Changing the side chains of a minibinder against a putative enoyl-CoA hydratase

The target is the bacterial putative enoyl-CoA hydratase 1, or possibly one domain of it.

Target sequence: MRVFATLDELVPLVGQHVSTSDWITVTQEQIDLFAEATGDHQWLHVDPVRAKAGPYGTTIAHGFLTLSLLPIMYATAIKVEQMRMGLNYGMNRVRFPAPVPVGSRLRCRIKLLACEEVADNGLQLTWDMNVEREGETKPVCIAEFVQRRYR

Starting minibinder: SNEDEVRRLTRKAQRLMMALHNSTDPEEIRRLIRQLRRVLARMDELADIIEEESDEDDEEAQELVRDSRRLMGAARRIIRLGQRRLREMAQ

All structures and binding effects described here are inferred by computation, and none is observed experimentally.

In round 1, the Arg70Ala and Arg77Ser variant shows far poorer predicted binding than the starting design, our current lead. Both positions lie on the binder's third helix, where Arg70 forms a salt bridge with target Glu144 and Arg77 forms them with target Asp8 and Glu117. The short replacements offer neither charge nor reach, though the variant cannot be placed reliably enough to show which loss matters.

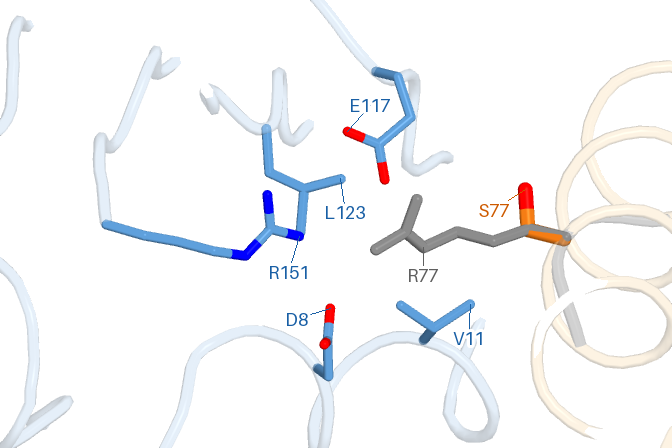
Arg77Ser overlaid on the earlier pose near target Asp8, Val11 and Glu117, with the old side chain gray, the new one orange and target residues blue. Here and below, any dashes link polar atoms that lie close in one sampled model; the description keeps to bonds found in a majority of the models.

In round 2, predicted binding with Arg70Tyr and Ala74Leu worsens sharply. In the lead, Arg70 lies against target Ala114, and Ala74, one helical turn along, against target Val14. Leucine may need more room than this spot offers, but the variant's position is uncertain and tyrosine could also be responsible.

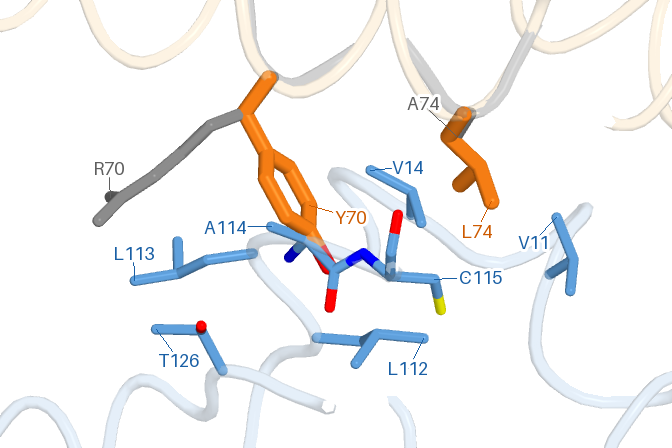
Arg70Tyr and Ala74Leu overlaid on the earlier pose near target Val14, Leu113 and Ala114.

For round 3's Arg70Tyr and Leu71Arg, the model expects binding to fall steeply. Binder Leu71 makes a hydrophobic contact with Val14, a loop residue of the target. Arginine would bring a charge to that nonpolar patch, a plausible cost, although no dependable structure emerges to confirm it.

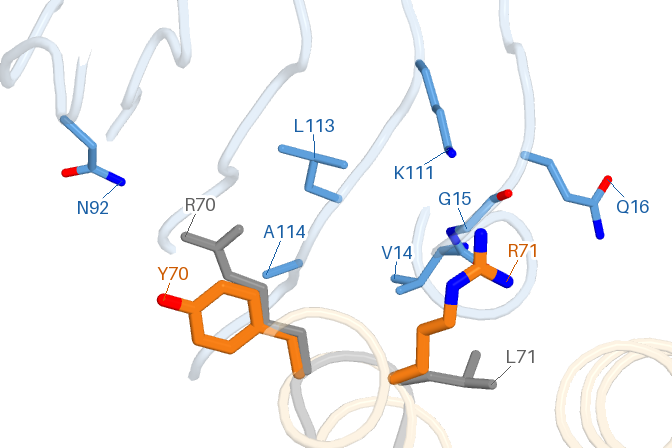
Arg70Tyr and Leu71Arg overlaid on the earlier pose near target Val14, Gly15 and Ala114.

Applied to this binder in round 4, Gln14Asn and Ala74Trp are predicted to be highly detrimental to binding. Gln14, on the binder's first helix, hydrogen bonds to the backbone of target Val14 and Gly15. Asparagine keeps the amide but may fall short, while tryptophan may crowd the target's Val14. The binding geometry is unresolved.

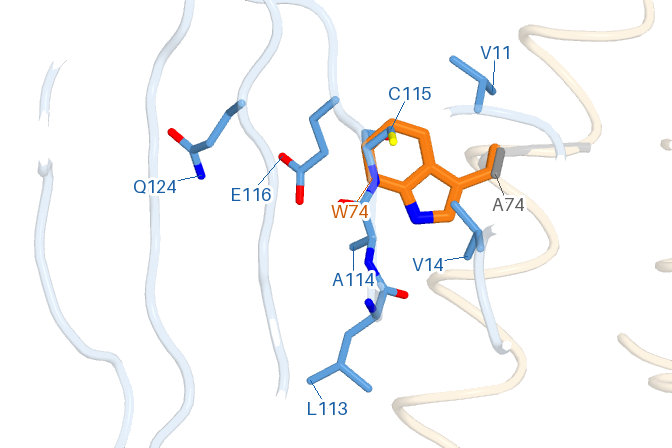
Ala74Trp overlaid on the earlier pose near target Val11, Val14 and Cys115.

In round 5, the Ala13Leu and His21Phe variant shows much poorer predicted binding. Binder Ala13 has no persistent contact with the target, while His21 rests against target Pro12. The model cannot settle on a bound arrangement, and the old contacts do not explain the drop.

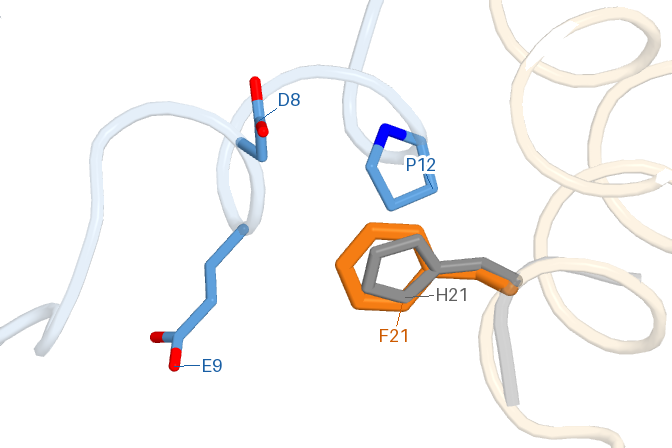
His21Phe overlaid on the earlier pose near target Asp8, Glu9 and Pro12.

In round 6, predicted binding with His21Asn and Arg77Lys worsens. Asparagine gives up the ring that meets target Pro12. Lysine keeps the positive charge but is shorter than arginine and may fit differently beside target Val11 and Glu117. Both explanations are tentative because the variant's placement is unreliable.

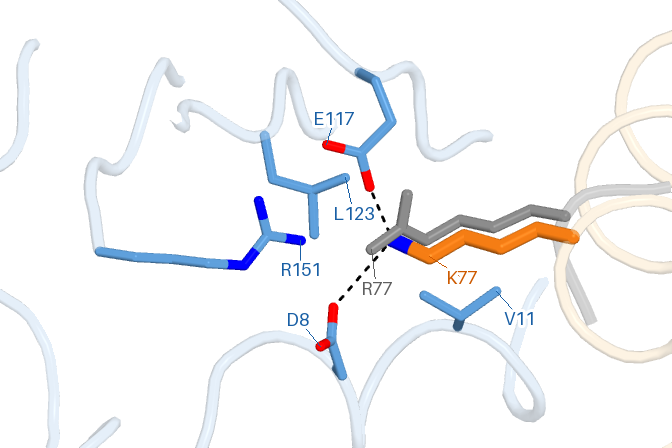
Arg77Lys near target Asp8, Val11 and Glu117.

For round 7's His21Leu and Ile78Phe, the model expects binding to fall a long way. Ile78, on the binder's third helix, nestles against target Val11 and Pro12. Phenylalanine is also hydrophobic but may be too large there, and position 21 loses its ring. No trustworthy complex results.

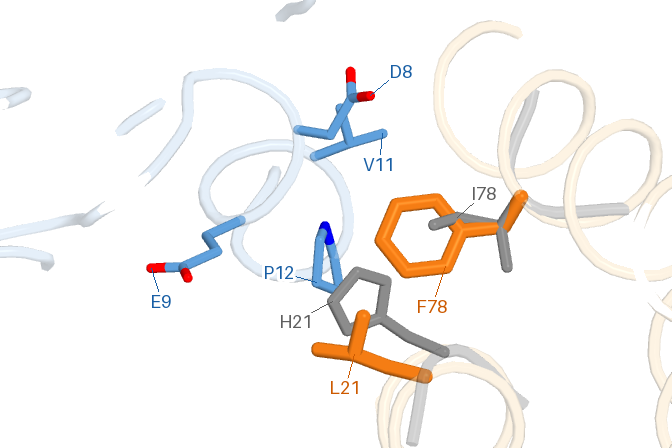
His21Leu and Ile78Phe overlaid on the earlier pose near target Glu9, Val11 and Pro12.

Applied in round 8, Ala74Leu and Arg77His are predicted to be very damaging to binding, again leaving the binder's position unclear. Histidine lacks the long, flexible chain that Arg77 lays along target Val11 and Glu117. Enlarging Ala74 beside target Val14 is also suspect, as it has been in earlier rounds.

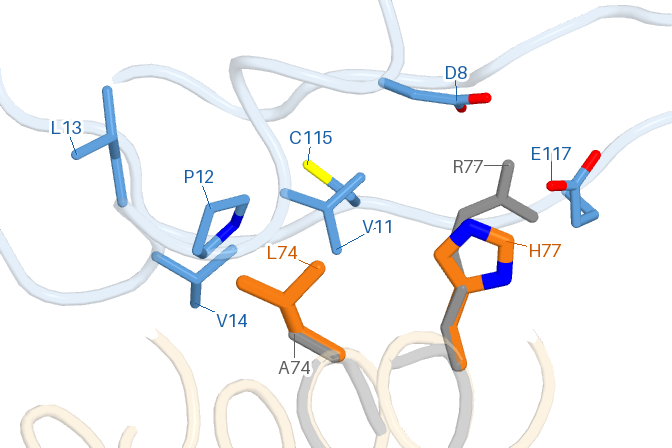
Ala74Leu and Arg77His overlaid on the earlier pose near target Val11, Val14 and Glu117.

In round 9, the Arg70Lys and Ile78Val variant shows far poorer predicted binding. Lysine could in principle still pair with target Glu144, and valine only trims the side chain that meets target Val11 and Pro12. Even these conservative swaps yield no reliable complex, and the contacts do not reveal why.

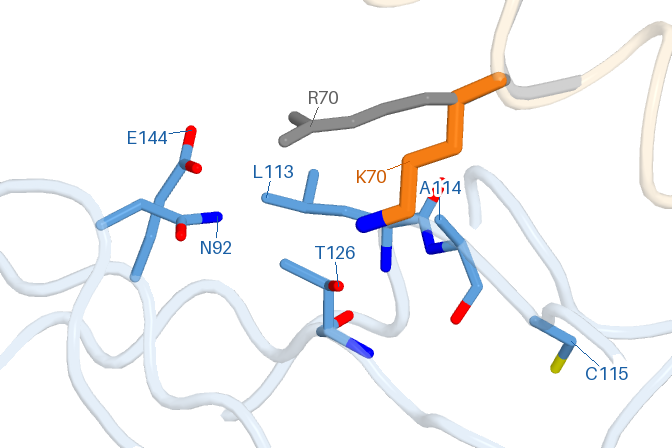
Arg70Lys overlaid on the earlier pose near target Leu113, Ala114 and Glu144.

In round 10, predicted binding with His21Phe and Arg70Asn improves greatly. Phe21 keeps the contact with target Pro12 and extends it to Asp8 and Glu9, probably by laying its nonpolar ring along that helix. Asn70 still touches target Ala114 but gives up the salt bridge to Glu144, which now pairs with binder Arg66. Arginine at 70 is therefore dispensable. Since His21Phe also appears in round 5, its partner swap evidently matters, and neither change earns the credit alone. Both carry forward into the current lead.

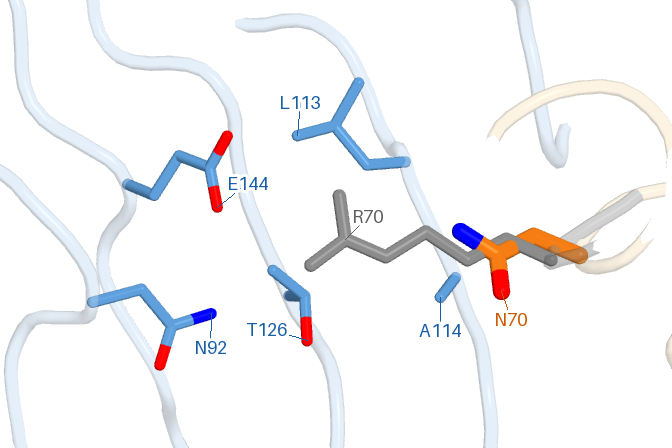
Arg70Asn near target Leu113, Ala114 and Glu144.

For round 11's Gln14Ser and Met17Ser, the model expects binding to fall heavily. Binder Gln14 hydrogen bonds to the target's loop backbone and leans on its Gln16, while binder Met17 covers target Pro12. The serines only graze these residues, suggesting that the first helix needs longer side chains to bridge the gap.

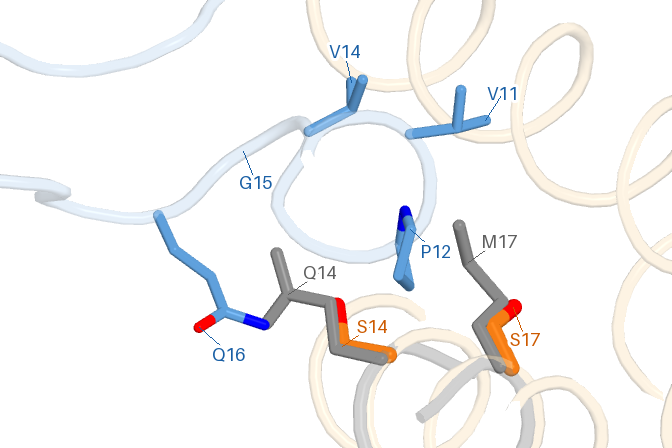
Gln14Ser and Met17Ser near target Pro12, Val14, Gly15 and Gln16.

Applied in round 12, Arg66Glu and Leu71Phe are predicted to be strongly detrimental to binding. On the third helix, glutamate replaces Arg66's attraction to target Glu144 with likely repulsion, and phenylalanine may fit target Val14 less well than leucine. The modelled complex is too uncertain to separate these effects.

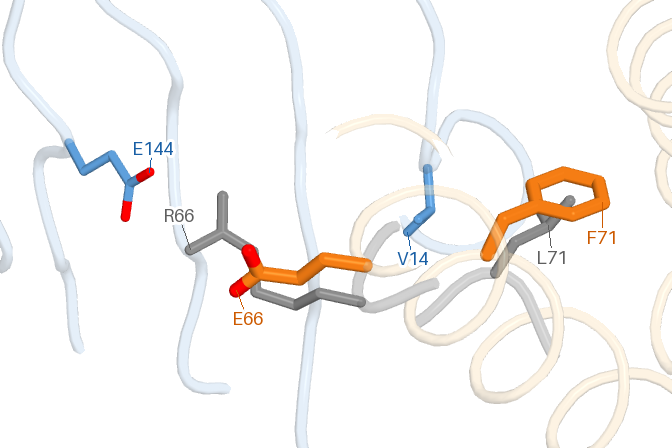
Arg66Glu and Leu71Phe near target Val14 and Glu144.

In round 13, the Gln35Glu and Arg77Met variant shows much better predicted binding. Position 35, on the binder's second helix, has no lasting target contact before or after. Met77 gives up the salt bridge to target Glu117 but still lies against that residue and Val11, and adds Cys115. Binder Asn70 also gains a hydrogen bond to the backbone of target Leu113. A long, flexible, nonpolar chain seems to suit position 77, though an indirect contribution from Glu35 remains possible. The current lead now includes both swaps.

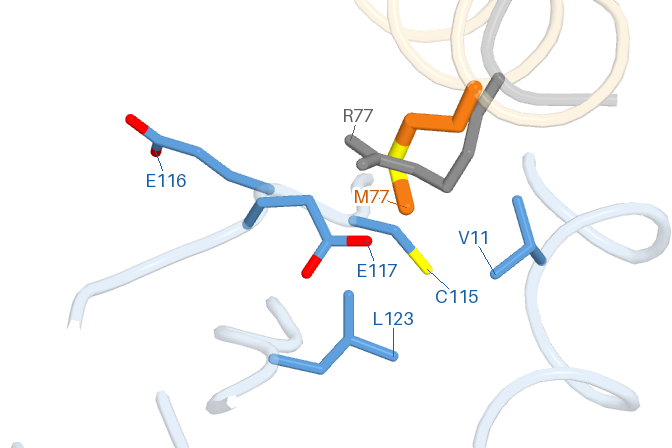
Arg77Met near target Val11, Cys115 and Glu117.

In round 14, predicted binding with Ala74Lys and Ile78Tyr worsens severely. The lead's Ala74 and Ile78 meet target Val14 and Val11, respectively. Both swaps add bulk and polarity against these nonpolar side chains, which may be why the model finds no convincing placement.

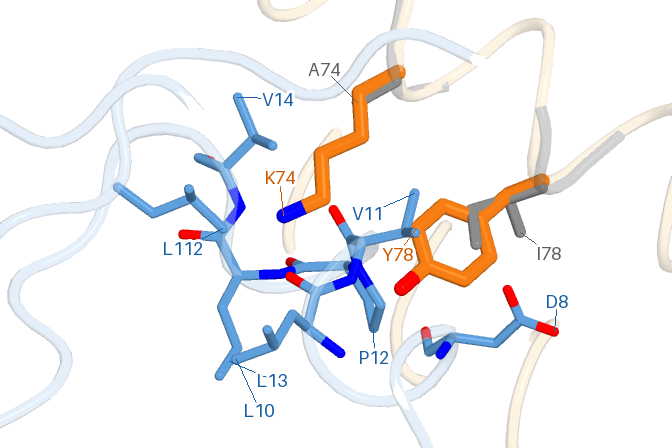
Ala74Lys and Ile78Tyr overlaid on the earlier pose near target Val11, Pro12 and Val14.

For round 15's Phe21Thr and Asp67Tyr, the model expects binding to fall markedly. Thr21 retains target Pro12 but loses Asp8 and Glu9. On the third helix, Asp67 only brushes target Leu113, whereas Tyr67 meets target Gly15 and hydrogen bonds to its backbone. Binder Gln14 meanwhile loses target Gln16. The new contacts, including some at binder Met77 and Leu81, apparently fail to offset the losses.

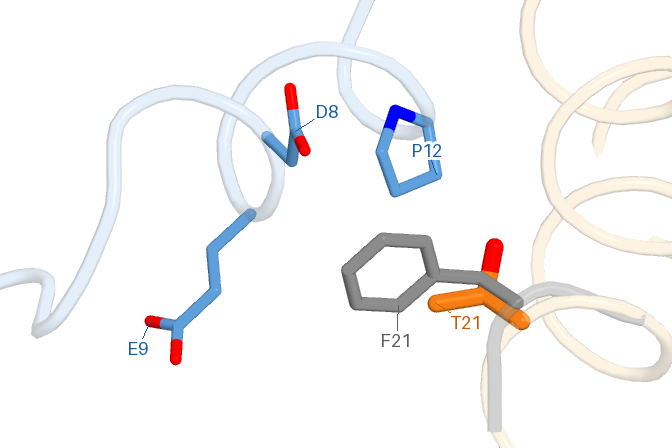
Phe21Thr near target Asp8, Glu9 and Pro12.

Applied in round 16, Met18Gln and Leu81Ile are predicted to be roughly neutral for binding. On the first helix, Gln18 touches target Pro12 as methionine does, perhaps because the two are similar in length. On the third, Ile81 reaches target Asp8, where leucine has no regular contact. The extra contact brings no clear net benefit, and the current lead stays.

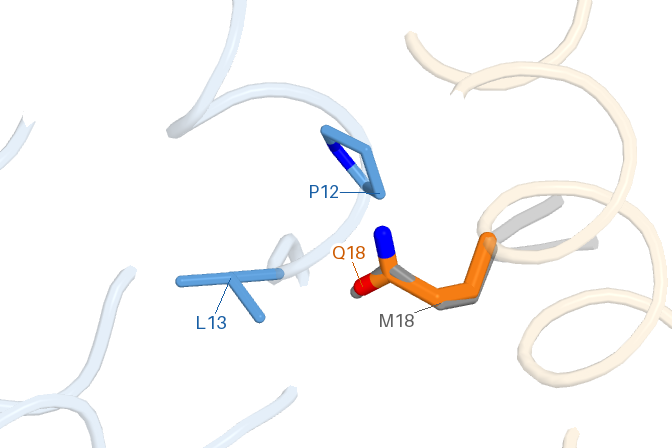
Met18Gln near target Pro12 and Leu13.

In round 17, the Met17Trp and Arg66Trp variant shows far poorer predicted binding. Trp17 keeps target Pro12 and adds a hydrogen bond to its backbone, while Trp66 trades the salt bridge with target Glu144 for contact with Leu113. Binder Gln14 loses its hold on target Val14 and Gln16, and binder Met18 loses Pro12. The large rings may displace their neighbors, costing more than they add.

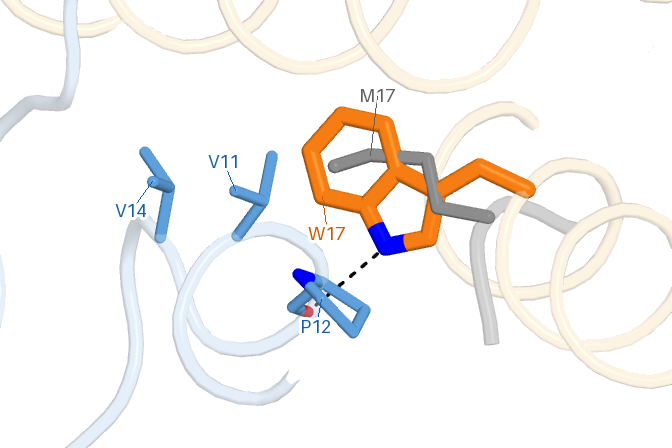
Met17Trp near target Val11, Pro12 and Val14.

The best design overall is the one from round 13, carrying His21Phe, Gln35Glu, Arg70Asn and Arg77Met. Its interface is modelled with confidence, and its predicted binding is far better than that of the starting design.

Final sequence: SNEDEVRRLTRKAQRLMMALFNSTDPEEIRRLIRELRRVLARMDELADIIEEESDEDDEEAQELVRDSRNLMGAARMIIRLGQRRLREMAQ

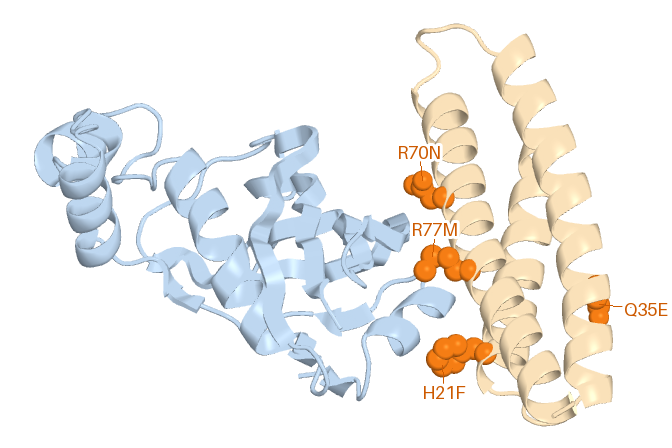
The final complex, with the target pale blue, the binder pale orange and the side chains that differ from the start as orange spheres.

Against this target, the predictions favor a close, largely nonpolar fit around its Val11, Pro12 and Val14. On the binder's first helix, that means an aromatic ring at 21, a long, flexible side chain at 17, and glutamine at 14 to reach the target's loop backbone. Position 18 appears to accept methionine or glutamine. On the third helix, they favor leucine at 71, a small alanine at 74, methionine at 77 and isoleucine at 78, with Asn70 meeting the backbone of target Leu113 and Arg66 facing target Glu144.

The predictions disfavor added bulk or charge at binder positions 71, 74 and 78, shortened side chains at 14 and 17, and tryptophan at 17 or 66. Because every round pairs its swaps, these preferences are inferences from combinations. Together they favor side chains that fit without disturbing their neighbors, even at the price of a salt bridge.